The target was a DUF5666 domain-containing protein from Burkholderiaceae.

Target sequence: MGWQTQSPWRPLAGKGQNLTLGSASVASTAFADNVQAVQISATGNCHVAVGVTPTALTTDMLVKATDNPQLVRVAPGEKIAVIQDGTSTGTLNVIEVTH

Starting minibinder (94 residues): SNSSEEDEEALEEALEILDEMAADAVATIKAAGKKKGNKKKEKYALRMLRRDMKNQADVLKEAFKKGKLKDGLELVKAKLKATTPILLDMIKNG

Folding the sequences together gives this model.
């Protein structure tokens, strides 16, 4: 688990989004043109999906509240969507990063 | 619904509709990529489209399991219609 840095990434100030976990999928706004990765962290267990118009399903990648923040590759203009795992409540924090 | 009239034939028909719309989107993206002469962005856009289409097919399958196939189909059709111009803009503007 621990921080094994791949390449150093910088969180972009003012580019964070908080997505509330719920029983329906919710999506972020689209990521900026110069973005190729986002960092995610969650306060409740959830599932995430990345795409141009993504819908998160409970079969998508599990993100646990106890996970360390993780980098997720995205493309410019993509969004991330999230849905709760079970009945978990909380927030998915998504922040655009740059190299 | 629990009294669902949805069956495997309806799911297959919905997936075929999605596949037809995806094929039209692929053709549109390839034409744009050829016109701009940007094979790299064309290939990238097609990869993004294929990934989105897999997500949308999975959405249809989940909707079928929940007896909501018609609602699911309308949702994924709307998402595909929204996806295509985004990918075209990526090819045209960089």
């Amino acid at each position: 688990m621990g921080w094994q840095t791949q390449s150093p990434w910088r969180p972009l100030a003012g580019k964070g989004q908080n997505l509330t976990l719920g029983s329906a999928s919710v999506a972020s706004t689209a990521f900026a043109d110069n973005v190729q990765a986002v960092q995610i962290s969650a306060t409740g267990n959830c599932h995430v999906a990345v795409g141009v118009t993504p819908t998160a399903l409970t079969t998508d990648m599990l993100v646990k509240a106890t996970d360390n923040p993780q980098l997720v590759r995205v493309a410019p203009g993509e969004k991330i969507a999230v849905i709760q795992d079970g009945t978990s409540t909380g927030t998915l924090n998504v922040i655009e990063v740059t190299h | 619904s629990n009294s669902s009239e949805e069956d495997e034939e309806a799911l297959e028909e919905a997936l075929e509709i999605l596949d037809e719309m995806a094929a039209d989107a692929v053709a549109t993206i390839k034409a744009a990529g050829k016109k701009k002469g940007n094979k790299k962005k064309e290939k990238y856009a097609l990869r993004m489209l294929r990934r989105d289409m897999k997500n949308q097919a999975d959405v249809l399958k989940e909707a079928f399991k929940k007896g909501k196939l018609k609602d699911g189909l309308e949702l994924v059709k709307a998402k595909l219609k929204a996806t295509t111009p985004i990918l075209l803009d990526m090819i045209k503007n960089g």

Every structure and effect reported here came from computational prediction rather than measurement.

## Round 1: D52K

D52K amounted to a large downgrade in predicted binding from the starting design, which served as the reference. Binder D52, on helix 2, had packed against target G51 and V52 and hydrogen-bonded to the V52 and T53 backbone and the T53 side chain. The lysine variant could not be placed with confidence. Lysine's long, positive side chain cannot accept hydrogen bonds as aspartate does, which probably broke this network.

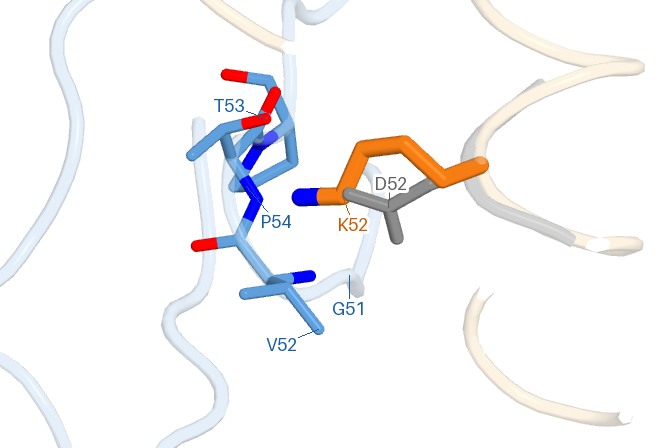
D52K laid onto the earlier design's pose, with the old side chain gray, the new one orange, and target G51, V52, T53 and P54 blue. In every panel, a dashed line is a polar contact in that particular model; the discussion ignores those that don't recur across predictions.

## Round 2: K79H

With K79H in place, the binder was predicted to fall far short of the reference. Binder K79, on helix 3, had rested against target T53 and formed hydrogen bonds with T53, P54 and T55. No reliable pose emerged with histidine, whose stiff ring may have fitted this loop less well than a flexible lysine.

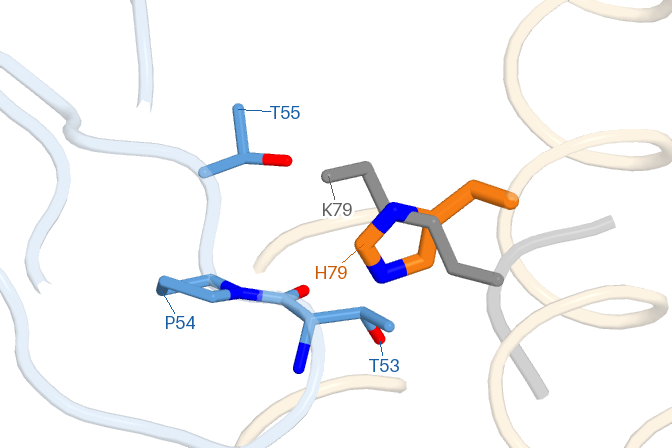
K79H beside target T53, P54 and T55.

## Round 3: D58T

When D58T was introduced, modelled binding was greatly weakened. Binder D58, on helix 2, had only grazed target L57, yet the variant's placement became uncertain. That contact did not explain the loss, although threonine branches near the backbone and may have destabilized the helix.

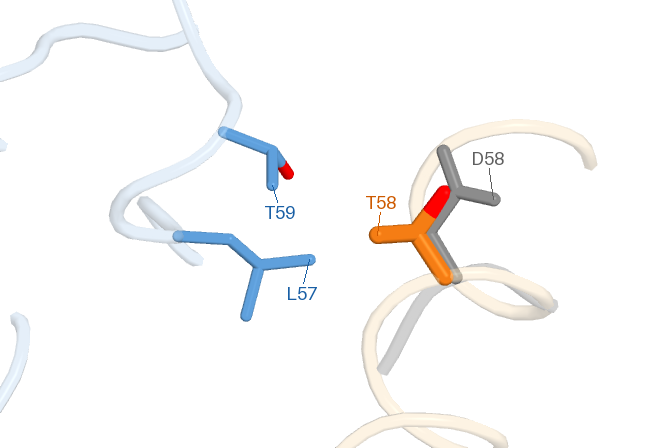
D58T laid onto the earlier design's pose, near target L57 and T59.

## Round 4: I86Y

The I86Y variant was compared with the reference, and its predicted binding was judged worse. Binder I86, on helix 3, had made a nonpolar contact with target V52, and the tyrosine variant had no dependable pose. A larger ring with a polar tip was perhaps hard to accommodate beside the valine.

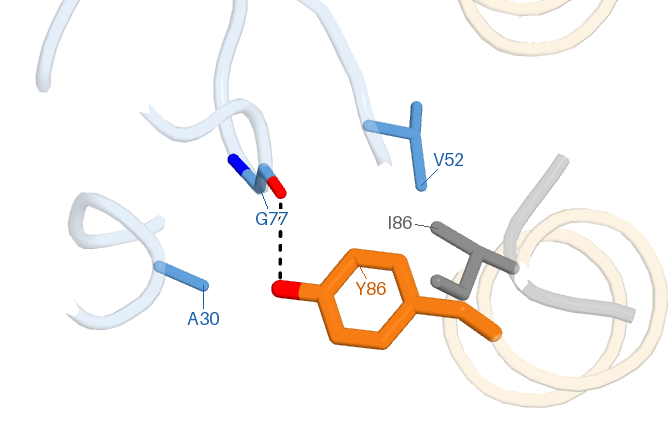
I86Y with target A30, V52 and G77.

## Round 5: D52L and L87R

Together, D52L and L87R rendered the binder far less sticky toward the target in the prediction, with no convincing docked arrangement. Leucine could not supply the side-chain hydrogen bonds of binder D52, while arginine put a charge on helix 3 where L87 had brushed target V52. Either swap could have been responsible.

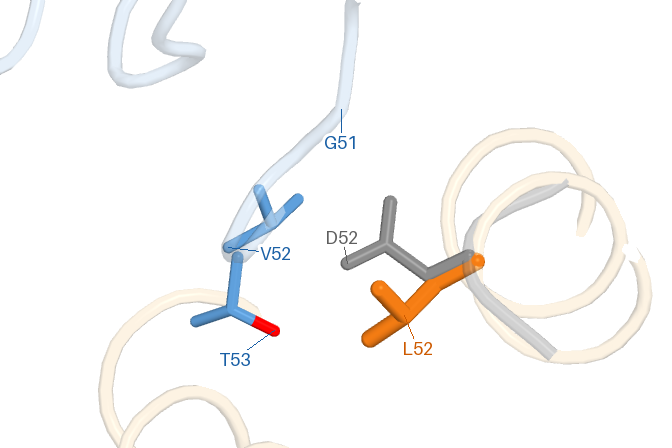
D52L laid onto the earlier design's pose, with target G51, V52 and T53.

## Round 6: A82E

The computed effect of A82E on binding was strongly favorable, and this variant became the reference. Binder A82, on helix 3, had scarcely reached target T53. Glutamate packed against that threonine and formed a salt bridge with target K79, on a strand. Its added reach and complementary charge probably accounted for the gain.

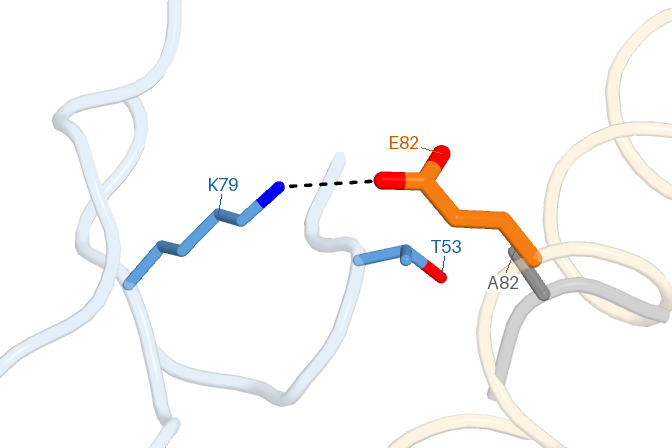
A82E with target T53 and K79.

## Round 7: L87V

L87V represented a downgrade in predicted binding and was not kept. Both leucine and valine made only marginal contact with target V52, and binder Q56 even gained a hydrogen bond to the target T53 backbone. The contacts thus left the loss unexplained. The smaller, less helix-friendly valine may have supported the binder's fold less well.

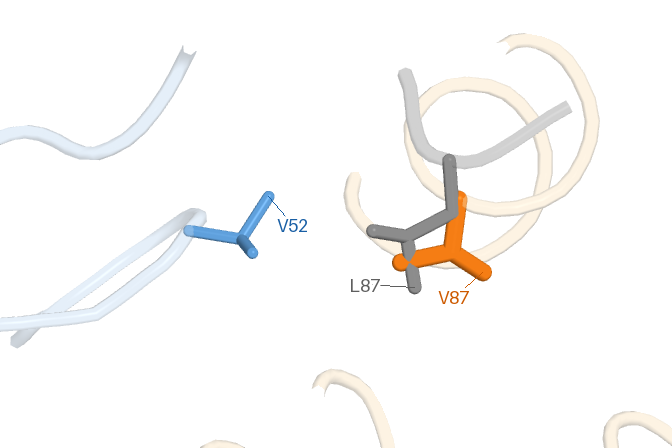
L87V near target V52.

## Round 8: D52E and T83A

With D52E and T83A in place, the binder underperformed the reference by a wide margin in modelled binding. Binder T83, on helix 3, had packed against target V52 and hydrogen-bonded to T53, both of which binder D52 also engaged. The variant could not be positioned reliably. Lengthening the acid and removing the hydroxyl could each have disturbed this grip, and the round did not separate them.

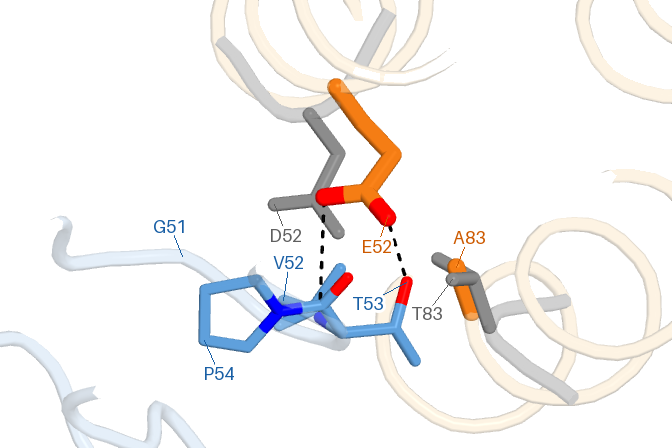
D52E and T83A with target G51, V52, T53 and P54.

## Round 9: Y44M

When Y44M was introduced, predicted binding improved, and the swap was carried forward alongside A82E. Binder Y44, on helix 2, had lain against target A75, whereas methionine made no persistent target contact in this variant. The contacts did not account for the improvement, though a slimmer, flexible side chain may have eased the fit.

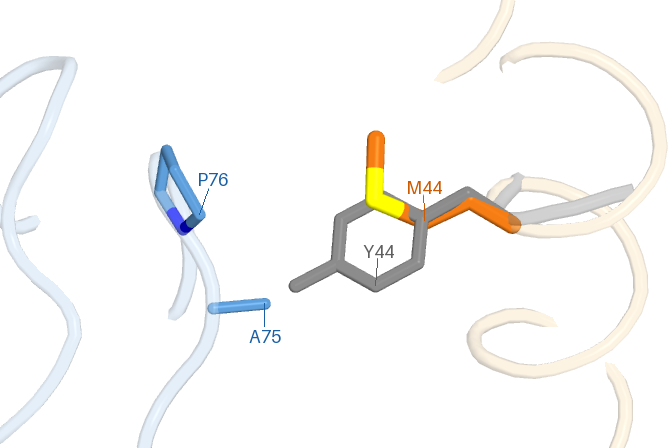
Y44M near target A75 and P76.

## Round 10: D52E

D52E alone was assessed against the reference, and its computed binding was judged far worse. The contacts of binder D52 with target G51, V52 and T53 gave way to an uncertain pose. Because glutamate kept the charge and added only a methylene group, the result suggested that the loop needed the carboxylate at aspartate's shorter reach.

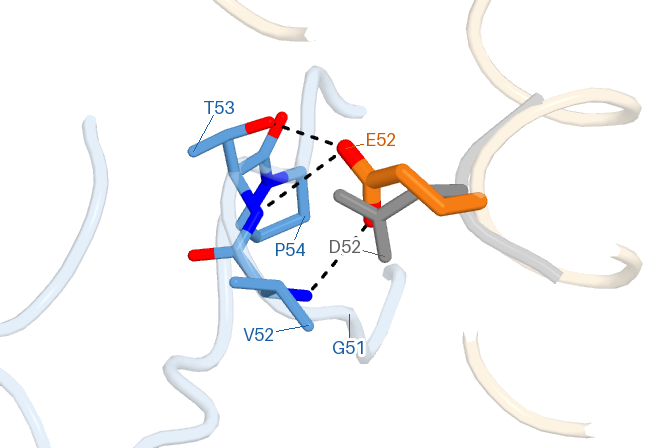
D52E with target G51, V52, T53 and P54.

## Round 11: T83K

T83K was predicted to make the binder much less adherent to the target. Binder T83 had offered both a nonpolar surface to target V52 and a hydrogen bond to T53. No trustworthy pose was obtained with lysine, which was probably too long and too charged for this close contact.

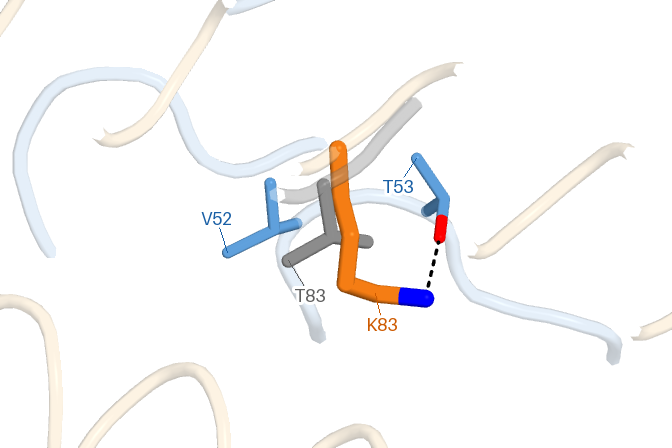
T83K beside target V52 and T53.

## Round 12: L87G

The effect of L87G on modelled binding was severely detrimental. Binder L87 had touched target V52 only lightly, yet without its side chain the complex was no longer confidently predicted. Together with the milder loss for valine, this suggested a structural role, since glycine offers no side-chain packing and tends to loosen helices.

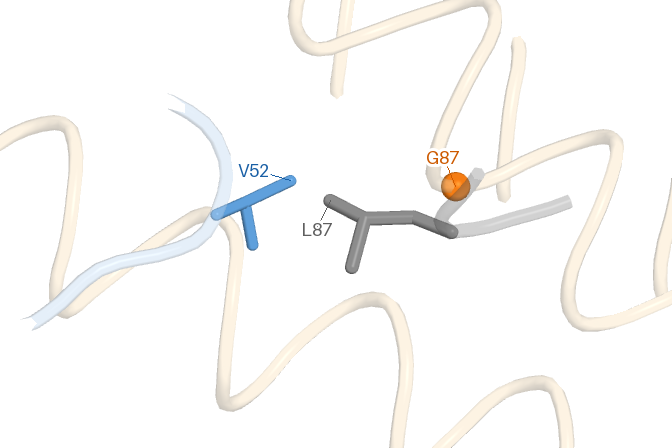
L87G near target V52.

## Round 13: N55V

N55V was a major downgrade in expected binding. Binder N55, on helix 2, had hydrogen-bonded to the backbone of target T55, and the valine variant lacked a credible pose. Valine's side chain cannot make that bond and is poorly suited to helices, and either property may have mattered.

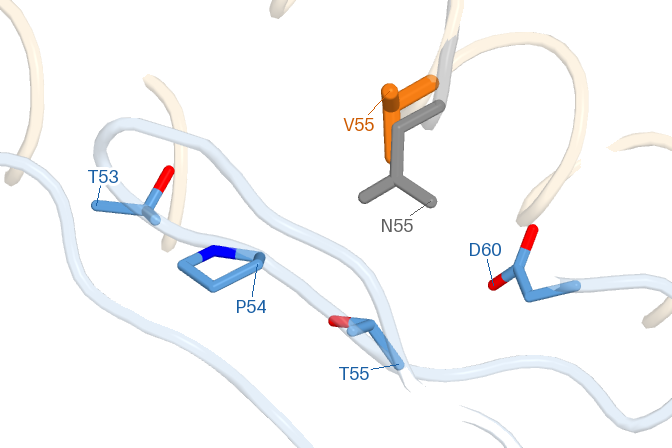
N55V with target T53, P54, T55 and D60.

## Round 14: K79N and T83A

With K79N and T83A in place, the binder trailed the reference in predicted binding. Binder N79 kept the contacts with target T53 and exchanged a hydrogen bond to the P54 backbone for one to T55. Binder A83 still packed against target V52 but lost the hydrogen bond to T53.

Elsewhere, binder Q56 gained a bond to the target T53 backbone, while binder D52 lost its packing against target G51 and V52 and its bond to the V52 backbone. This loosening may have explained the decline, which could not be assigned to either swap alone.

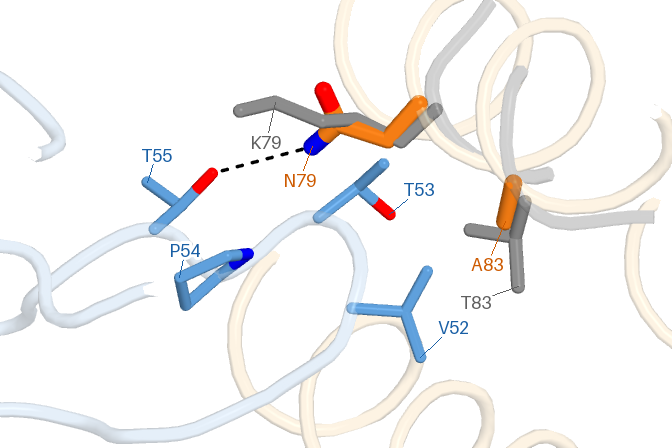
K79N and T83A with target V52, T53, P54 and T55.

## Round 15: D52E and T83A

When D52E and T83A were introduced into the reference that now carried Y44M, computed binding was sharply weakened. Binder E52 packed against and hydrogen-bonded to target T53 but no longer engaged G51 or V52. Binder A83 retained contact with target V52 and lost the bond to T53. D52E alone had caused a large loss in round 10, so the contribution of T83A remained unclear.

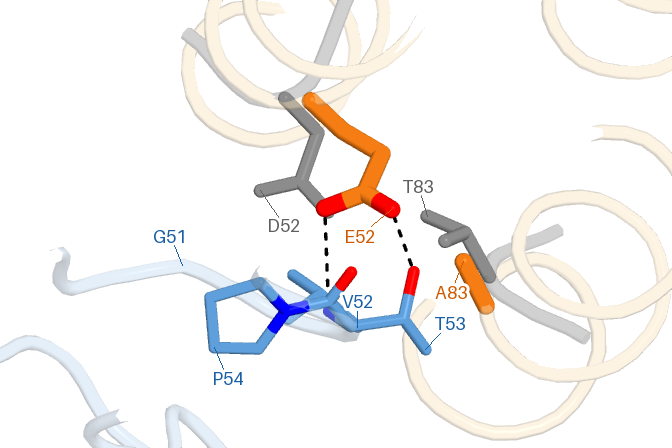
D52E and T83A beside target G51, V52, T53 and P54.

## Round 16: D58A and M90L

The variant carrying D58A and M90L was judged better than the reference in predicted binding, and both swaps were kept. On helix 3, binder L90 packed against target P76, where methionine had made no lasting contact. Binder A58, like the aspartate, only skimmed target L57, and binder K79 regained a hydrogen bond to target T55. Leucine against the proline ring may have helped, as may alanine, which unlike the threonine of round 3 favors helices. Neither swap was tested alone.

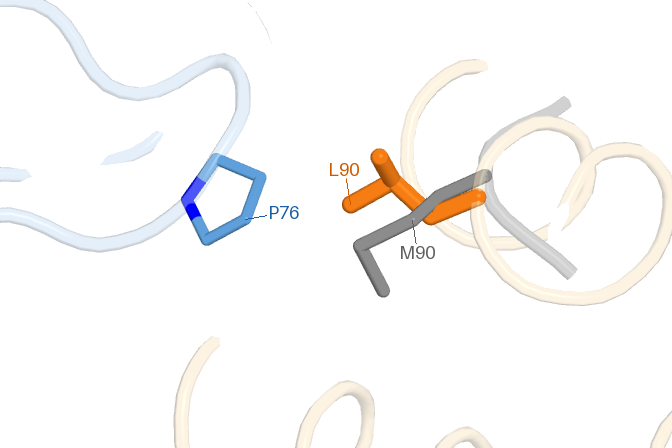
M90L beside target P76.

## Final design and target preferences

The best design carried Y44M, D58A, A82E and M90L. Its predicted binding was far better than that of the start, and its interface was modelled with confidence.

Final sequence: SNSSEEDEEALEEALEILDEMAADAVATIKAAGKKKGNKKKEKMALRMLRRDMKNQAAVLKEAFKKGKLKDGLELVKAKLKETTPILLDLIKNG

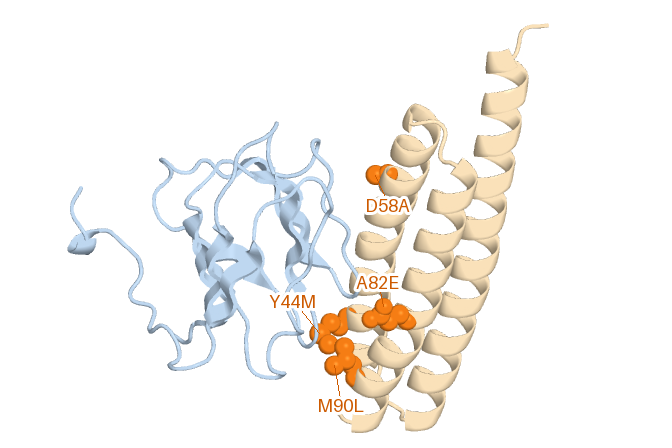
The final complex, with the target pale blue, the binder pale orange, and side chains that differ from the start as orange spheres.

The predictions favored a binder that held the target's G51 to T55 segment with precisely placed polar groups from helices 2 and 3. Binder position 52 called for aspartate, despite the like charge of target E78 nearby, and even glutamate was a poor substitute. Binder N55, a flexible K79 and a compact T83 completed the hydrogen-bond network, while E82 added a salt bridge to target K79.

Around this center, the favored design made largely nonpolar contacts. Binder M48 and I86 met target V52, binder V59 met target T55 and L57, and binder L90 and M44 both met target P76 in the final model. Binder E62 also lay against target L57, and binder R51 paired with target E78. Of these, positions 48, 51, 59 and 62 were never varied.

The predictions disfavored a ring at binder position 79 or 86, lysine at 52 or 83, and valine at 55. They also penalized threonine at 58 and valine or glycine at 87, suggesting that even positions with little target contact needed residues that support the helices.